A protein surface that mixes aromatic rings and aliphatic side chains with charges of both signs poses a double problem. A binder has to cover the nonpolar parts while finding partners for any polar groups that it takes away from water. The largely helical site considered here, on an excisionase from Megasphaera, was a surface of this kind, and the binder was a nanobody.

The target sequence, which may be one domain of the protein: MANIPDIKVKIVYDSMPELITVPELAKKLKTSQGFVHKLIQLKMLPAINFGRYPRVSKFKLNEFLEYYEGKDLVALVKAAERNTDNENKD

The starting nanobody: EVQLVESGGGVVQPGGSLRLSCAASGFTFSDSNMYWYRQAAGIERELIAAITSDGMRYYVDSVKGRFTISRDNSENTMYLQMNSLRAEDTGLYYCARGRKDWFLLGDERFIESWGQGTLVTVSS

In silico complex, binder last:
């Protein structure tokens, strides 16, 4: 059945972009700012970067919560940090 | 019309090496995050390695140091070099394409395309 057709009017009002800062994300997620920076650095949480001031849209935060529902996010971040390299960095 | 075609699987002895390839077509390969998954008999398919469009690489603990993922954007091909193979590496290896703007770990719900798989058998 229809996935999202009856929310057109609500999307105009409820889906206006909101960009969320790292301190706000840490508060919303009840975690440290350092952990939020790790999520962004690992590309586990997509962000728009202005130098060292990343911003995350409300829509990407909601997708992030859906993607990682039921998962041990701390364990995943530790595994990713241990197991990621960036030989093509810059 | 998206196609992912794996090749390079085969039978090897423990300690041996294989190089898998994934030839891609029907999408902009250079913009895609790409993944290798593996499925042993009777087990759900599991992520083993991934590479982002800008070259960040990820490996699960069981393969880190033995496997190397790489990509050649001019050939639209992803590779998996597998060294020091063990019996537990036996399984069907799948190439997969993920969403452009996300680097997703371990959740097949967000894989957009799969290959047919290439079989790797490590036997003594």

All structures and binding effects described here were predicted by computation, and none was measured in a laboratory. Residues are numbered sequentially along each chain, not by an antibody convention. Every swap was made in the nanobody, and each mutant was compared with the baseline, the best design up to that point. The first baseline was the starting nanobody, which could not be placed reliably on the target.

## Mutant 1: G106F

The swap G106F, in the CDR3 loop, was predicted to improve binding. The new phenylalanine rested against the target's L76. Glycine has no side chain to bury and leaves a loop flexible, so the ring probably supplied a hydrophobic foothold and may also have steadied the loop. The mutant became the baseline.

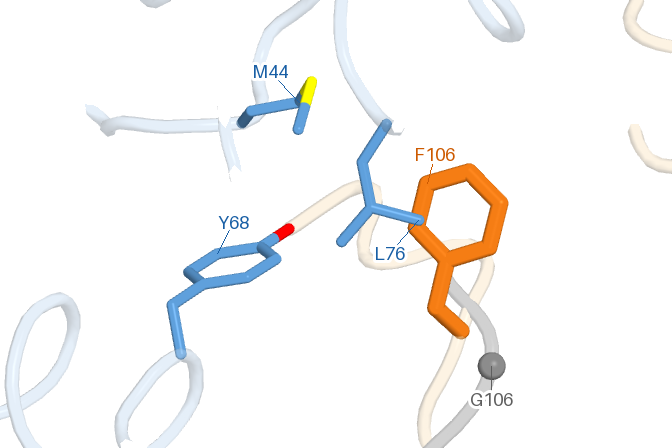
G106F near target residues M44, Y68 and L76, with the old side chain in gray, the new one in orange and the target's residues in blue. Dashes in these pictures mark polar contacts in a single prediction; the text goes by what most predictions agree on, which may be fewer bonds.

## Mutant 2: F103D and D107W

With F103D and D107W, both in CDR3, the nanobody was predicted to bind worse. F103 had lain against the target's K43, their backbones joined by a hydrogen bond, and D107 had formed a salt bridge with the target's K71. The mutant had no dependable placement. Aspartate offers little surface for packing and tryptophan cannot balance a lysine's charge, so either swap could have been responsible. Neither was kept.

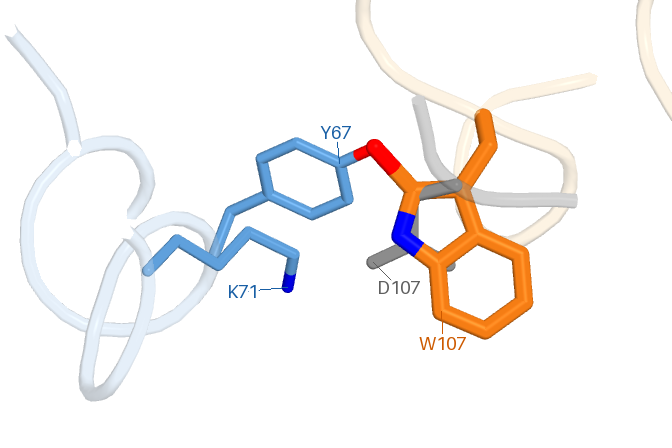
D107W beside target residues Y67 and K71.

## Mutant 3: L104G and F110N

Combining L104G with F110N was predicted to impair binding severely. Both original CDR3 side chains had leaned on the target's Y67, and without them no clear binding arrangement emerged. Removing so much nonpolar surface around one tyrosine was a plausible cause, although the share of each swap was unknown. The baseline stood.

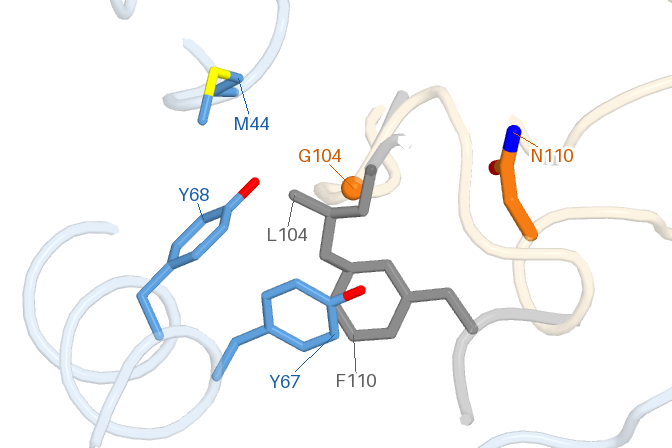
L104G and F110N with target residues M44, Y67 and Y68.

## Mutant 4: Y58N and F106Y

The mutant carrying Y58N in CDR2 and F106Y in CDR3 was expected to be a stronger binder. Y58 had touched the target's A80 and N83; asparagine kept N83, gave up A80 and formed a hydrogen bond to T84.

Y106 retained the phenylalanine's contact with the target's L76 and extended it to Y68 and K71. It also made hydrogen bonds to the backbone of L76 and A80, and one from its own backbone to Y67. Nearby, the binder's R109 gained a hydrogen bond to the backbone of the target's E66, and F110 reached the target's E63. A ring tipped with a hydroxyl seemed well suited to a nonpolar patch edged by backbone groups, but neither swap was tested alone. Both were carried forward.

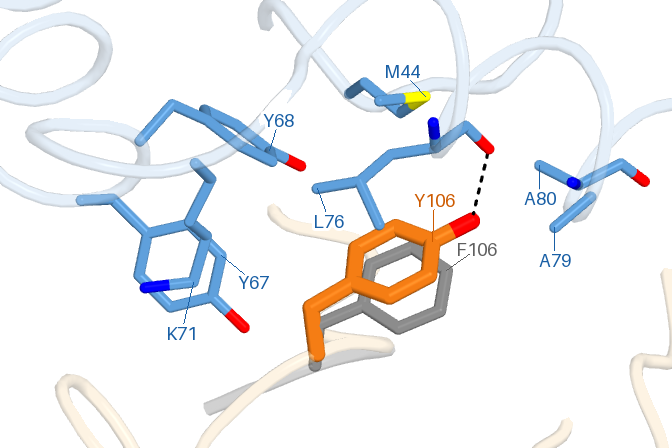
F106Y among target residues including Y67, Y68, K71, L76 and A80.

## Mutant 5: L105T

On its own, L105T was predicted to diminish binding greatly. This CDR3 leucine had only grazed the target's Y67 and A80, and threonine grazed Y67 alone, a difference too small to explain the result.

More changed among its neighbours. L104 came away from the target's Y67, and Y106 lost both its packing against the target's Y68 and its hydrogen bond to the L76 backbone. A new salt bridge from the binder's D101 to the target's K60 evidently did not compensate. Threonine branches close to the backbone and may have reshaped this version of the loop. The baseline kept leucine.

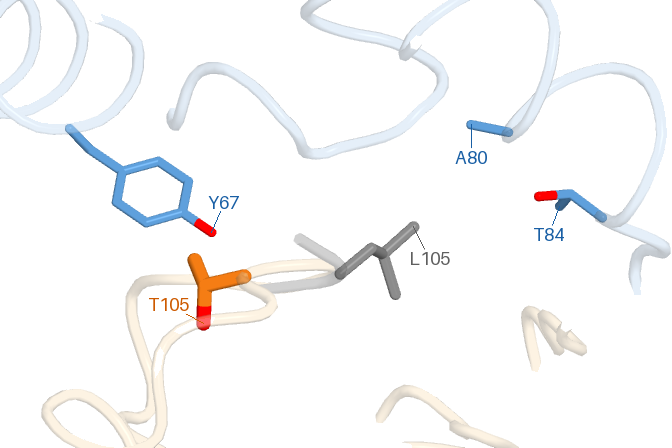
L105T near target residues Y67, A80 and T84.

## Mutant 6: Y59M and L104Y

Y59M in CDR2, together with L104Y in CDR3, gave a mutant predicted to bind far worse. Position 59 bonded to the target's N83 through its backbone with either side chain. Y104 touched the target's Y67, as leucine had, and Y68 as well.

However, the binder's Y106 and D107 lost their backbone hydrogen bonds to the target's Y67, and Y106 also lost its bond to the L76 backbone. The larger ring may have won its extra contact by displacing the residues that followed it. Both swaps were dropped.

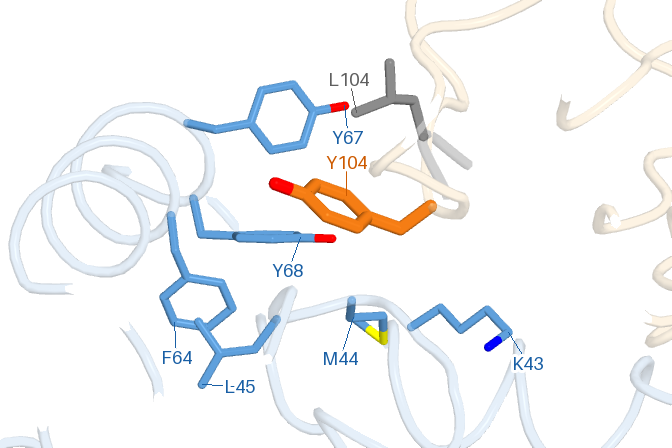
L104Y amid target residues including M44, F64, Y67 and Y68.

## Mutant 7: R99I and R109K

The CDR3 swaps R99I and R109K were expected to make a much weaker binder. R99 had formed a salt bridge with the target's E63. R109 had lain on the target's Y67 and donated hydrogen bonds to the backbone of E66 and Y67. Each arginine had also sat near a like charge on the target, K60 and K71 respectively.

The mutant could not be positioned with confidence. Isoleucine cannot form a salt bridge, and lysine keeps the charge without arginine's broad array of hydrogen bond donors, so the arginines together probably contributed more than their repulsions cost. Both stayed in the baseline.

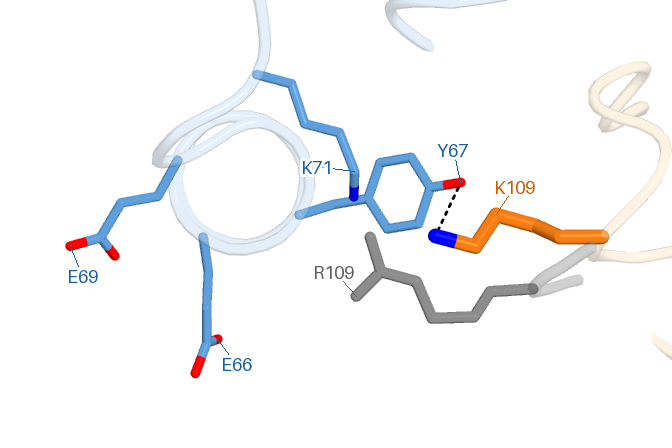
R109K with target residues E66, Y67, E69 and K71.

## Mutant 8: R99Y and L104V

Pairing R99Y with L104V was predicted to impair binding greatly, and the modelled complex was too uncertain to interpret. Tyrosine removed the charge that had paired R99 with the target's E63, while valine shortened a side chain that had reached the target's Y67. The result fitted a useful role for the salt bridge without isolating it. The baseline was unchanged.

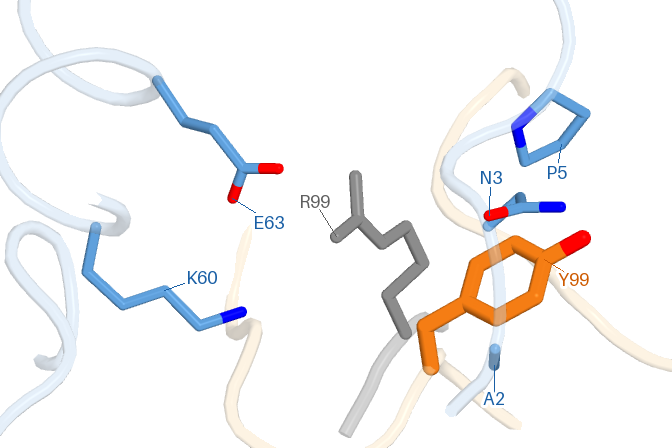
R99Y near target residues including P5, K60 and E63.

## Mutant 9: F110E

With the single swap F110E, the nanobody was predicted to bind much worse. Phenylalanine had packed against the target's E63 and Y67, whereas glutamate kept only Y67. The binder's R109 lost its hydrogen bond to the backbone of the target's E66, and Y106 lost its contact with the target's Y68 and its bond to the L76 backbone. A carboxylate may have been unwelcome beside the acidic E63 and E66, and the disturbance appeared to spread along the loop. The swap was discarded.

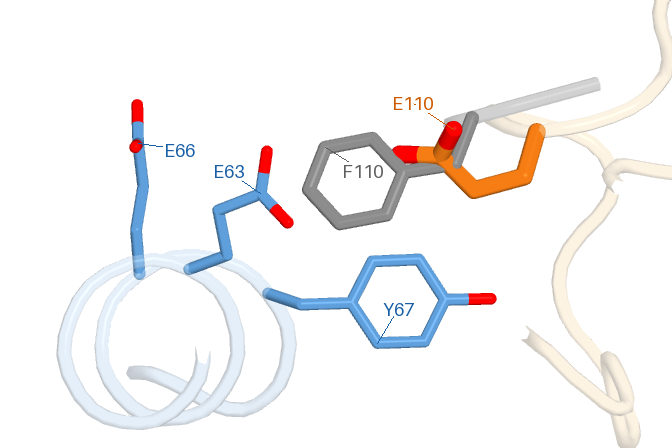
F110E beside target residues E63, E66 and Y67.

## Mutant 10: F110L

F110L was predicted to diminish binding sharply. Leucine preserved the nonpolar character of the position but, unlike phenylalanine, found no lasting contact with the target. The binder's L104 shifted from the target's Y67 to M44, and Y106 and R109 again lost their hydrogen bonds to the target backbone at L76 and E66. Charge alone therefore could not account for the sensitivity of position 110. In this baseline, the ring seemed to help hold the loop in register, and it was retained.

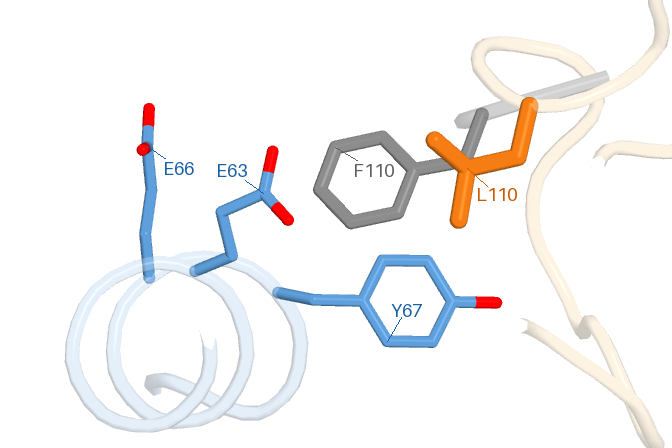
F110L beside target residues E63, E66 and Y67.

## Mutant 11: T52S, N58Y, L105T and F110V

Together, T52S, N58Y, L105T and F110V were predicted to boost binding. In CDR2, S52 touched the target's K43 as threonine had. The restored Y58 exchanged asparagine's hydrogen bond for broader packing across the target's A80, N83 and T84.

In CDR3, T105 settled against the target's Y67, which leucine had only brushed, while V110 left E63 and scarcely reached Y67. The binder's R99 gained a hydrogen bond to Y67, and D101 gained packing and a salt bridge with the target's K60. In exchange, F103 lost its backbone bond to the target's K43, and the target's Y67 no longer had packing from L104 or a backbone bond from Y106.

L105T alone had fared very poorly, as had other replacements of F110, so the value of these positions apparently depended on their surroundings. The loop may have found a different way to fit around Y67, but no single swap could be credited. All four entered the baseline.

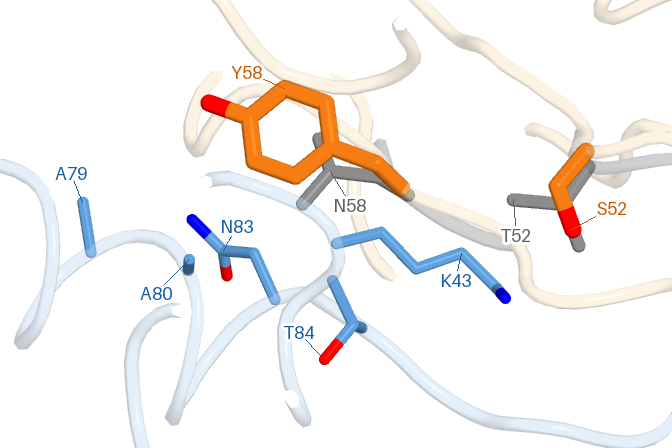
N58Y and T52S with target residues K43, A79, A80, N83 and T84.

## Mutant 12: D101E, W102Y, T105S and Y106F

A mutant with four conservative CDR3 swaps, D101E, W102Y, T105S and Y106F, was expected to be a far weaker binder. E101 kept the salt bridge to the target's K60 and reached P46, but brought its charge close to E63. W102 had spanned the target's P46, K60, E63, F64 and Y67; tyrosine covered only P46 and Y67, though it kept a hydrogen bond to E63.

S105 traded packing on the target's Y67 for a backbone bond to Y68. F106 touched the target's M44 and L76 and bonded to K71 through its backbone, but lost the packing on Y68 and K71 and the hydrogen bond to L76. In CDR2, S52, D54 and M56 all lost interactions with the target's K43. Several small mismatches probably added up, and none of the swaps was kept.

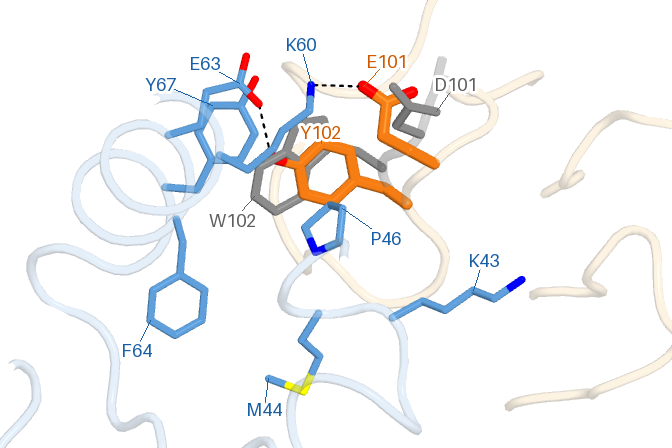
W102Y and D101E among target residues including P46, K60, E63, F64 and Y67.

## Mutant 13: Y58F and L104Y

Y58F with L104Y was predicted to impair binding. F58 held on to the target's N83 but not A80 or T84. Close by, Y59 lost a backbone hydrogen bond to the target's N83, and the framework residue D61 lost its salt bridge with the target's R82.

L104 had touched the target's M44 and made backbone hydrogen bonds with K43 and Y68. Tyrosine instead lay against Y67 and Y68 and bonded to the Y67 backbone, while the binder's T105 lost its packing on Y67 and V110 gained it. As in mutant 6, a ring at 104 may have crowded its neighbours, though again it was not the only swap. The baseline remained.

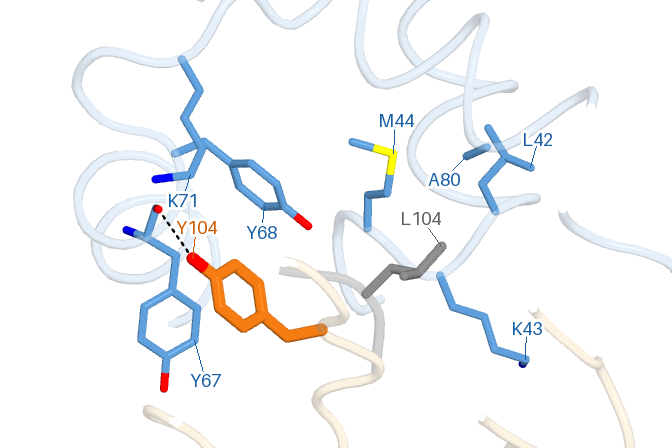
L104Y with target residues including K43, M44, Y67 and Y68.

## Mutant 14: Y106I and D107E

After the swaps Y106I and D107E, the nanobody was predicted to bind far worse. Y106 had nestled among the target's Y68, K71 and L76, bonding to the L76 backbone, and D107 had touched the target's Y67 while pairing with K71. No trustworthy placement was found for the mutant. Isoleucine lacks both ring and hydroxyl, and the longer glutamate may have misplaced its charge. Neither was adopted.

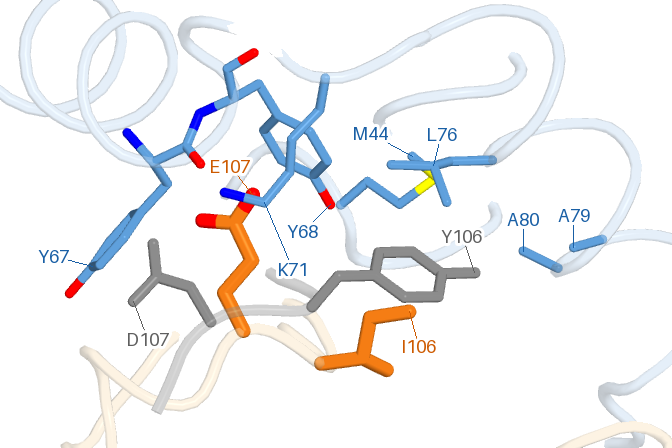
Y106I and D107E, laid onto the baseline's pose, near target residues including Y67, Y68, K71 and L76.

## Mutant 15: D54T, R57K, Y106N and D107S

The combination of D54T, R57K, Y106N and D107S was predicted to diminish binding greatly. In CDR2, D54 had formed a salt bridge with the target's K43. R57 had run along the target's loop residues D85 and E87, bonding to the backbone of both and pairing with the charge of D85. The CDR3 swaps removed the ring beside the target's L76 and the acid beside K71. With so much altered and no reliable complex, the loss could not be apportioned, and the mutant was set aside.

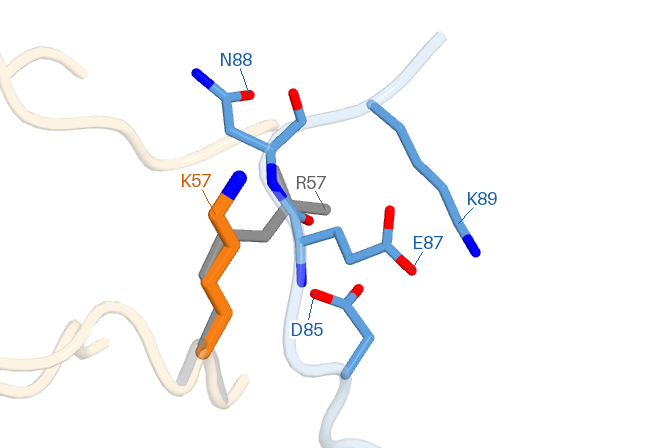
R57K, laid onto the baseline's pose, with target residues D85, E87, N88 and K89.

## Mutant 16: D54T

D54T alone was expected to yield a much weaker binder. Neutral threonine could not reproduce the salt bridge from aspartate to the target's K43, and the nanobody no longer had a well-defined position. Since nothing else was swapped, this charge pair was probably an important anchor for CDR2. Aspartate was retained.

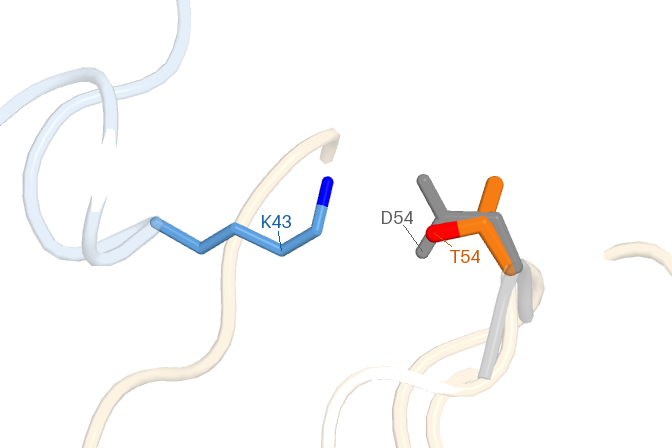
D54T, laid onto the baseline's pose, beside target residue K43.

## The final design and its site

The best design overall was mutant 11: EVQLVESGGGVVQPGGSLRLSCAASGFTFSDSNMYWYRQAAGIERELIAAISSDGMRYYVDSVKGRFTISRDNSENTMYLQMNSLRAEDTGLYYCARGRKDWFLTYDERVIESWGQGTLVTVSS

It differed from the start by T52S, L105T, G106Y and F110V, position 58 having returned to tyrosine. It was predicted to bind far better than the starting nanobody, through a confidently modelled interface.

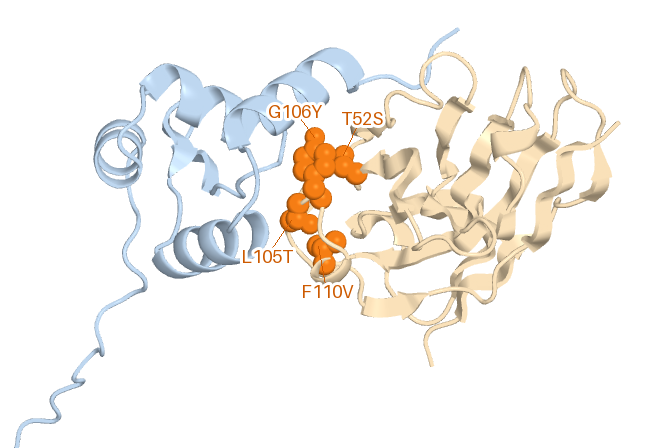
The whole final complex, with the target in pale blue, the binder in pale orange and the side chains that differ from the start as orange spheres.

The predictions favored a binder with two broad aromatic contacts in CDR3. Position 106 called for a ring against the target's L76, and the best design used tyrosine, which also bonded to the backbone there. Tryptophan at 102 covered the target's surface around P46, F64 and Y67, although it was never changed alone. Around these rings, the favored design matched the target's charges: D54 to K43, R57 to D85, D61 to R82, R99 to E63, D101 to K60 and D107 to K71. The evidence was most direct for the aspartate at 54. Tyrosine at 58 and the backbone at 59 extended the interface around the target's N83.

The predictions went against mutants that removed the charge at 54, 99 or 107, took the ring from 106, or replaced leucine at 104 with something smaller or bulkier, though most of these swaps came with others. They also disfavored glutamate and leucine in place of F110. Threonine at 105 and valine at 110 were favored only as part of a combined change, so the side chains surrounding the target's Y67 were best judged as a group.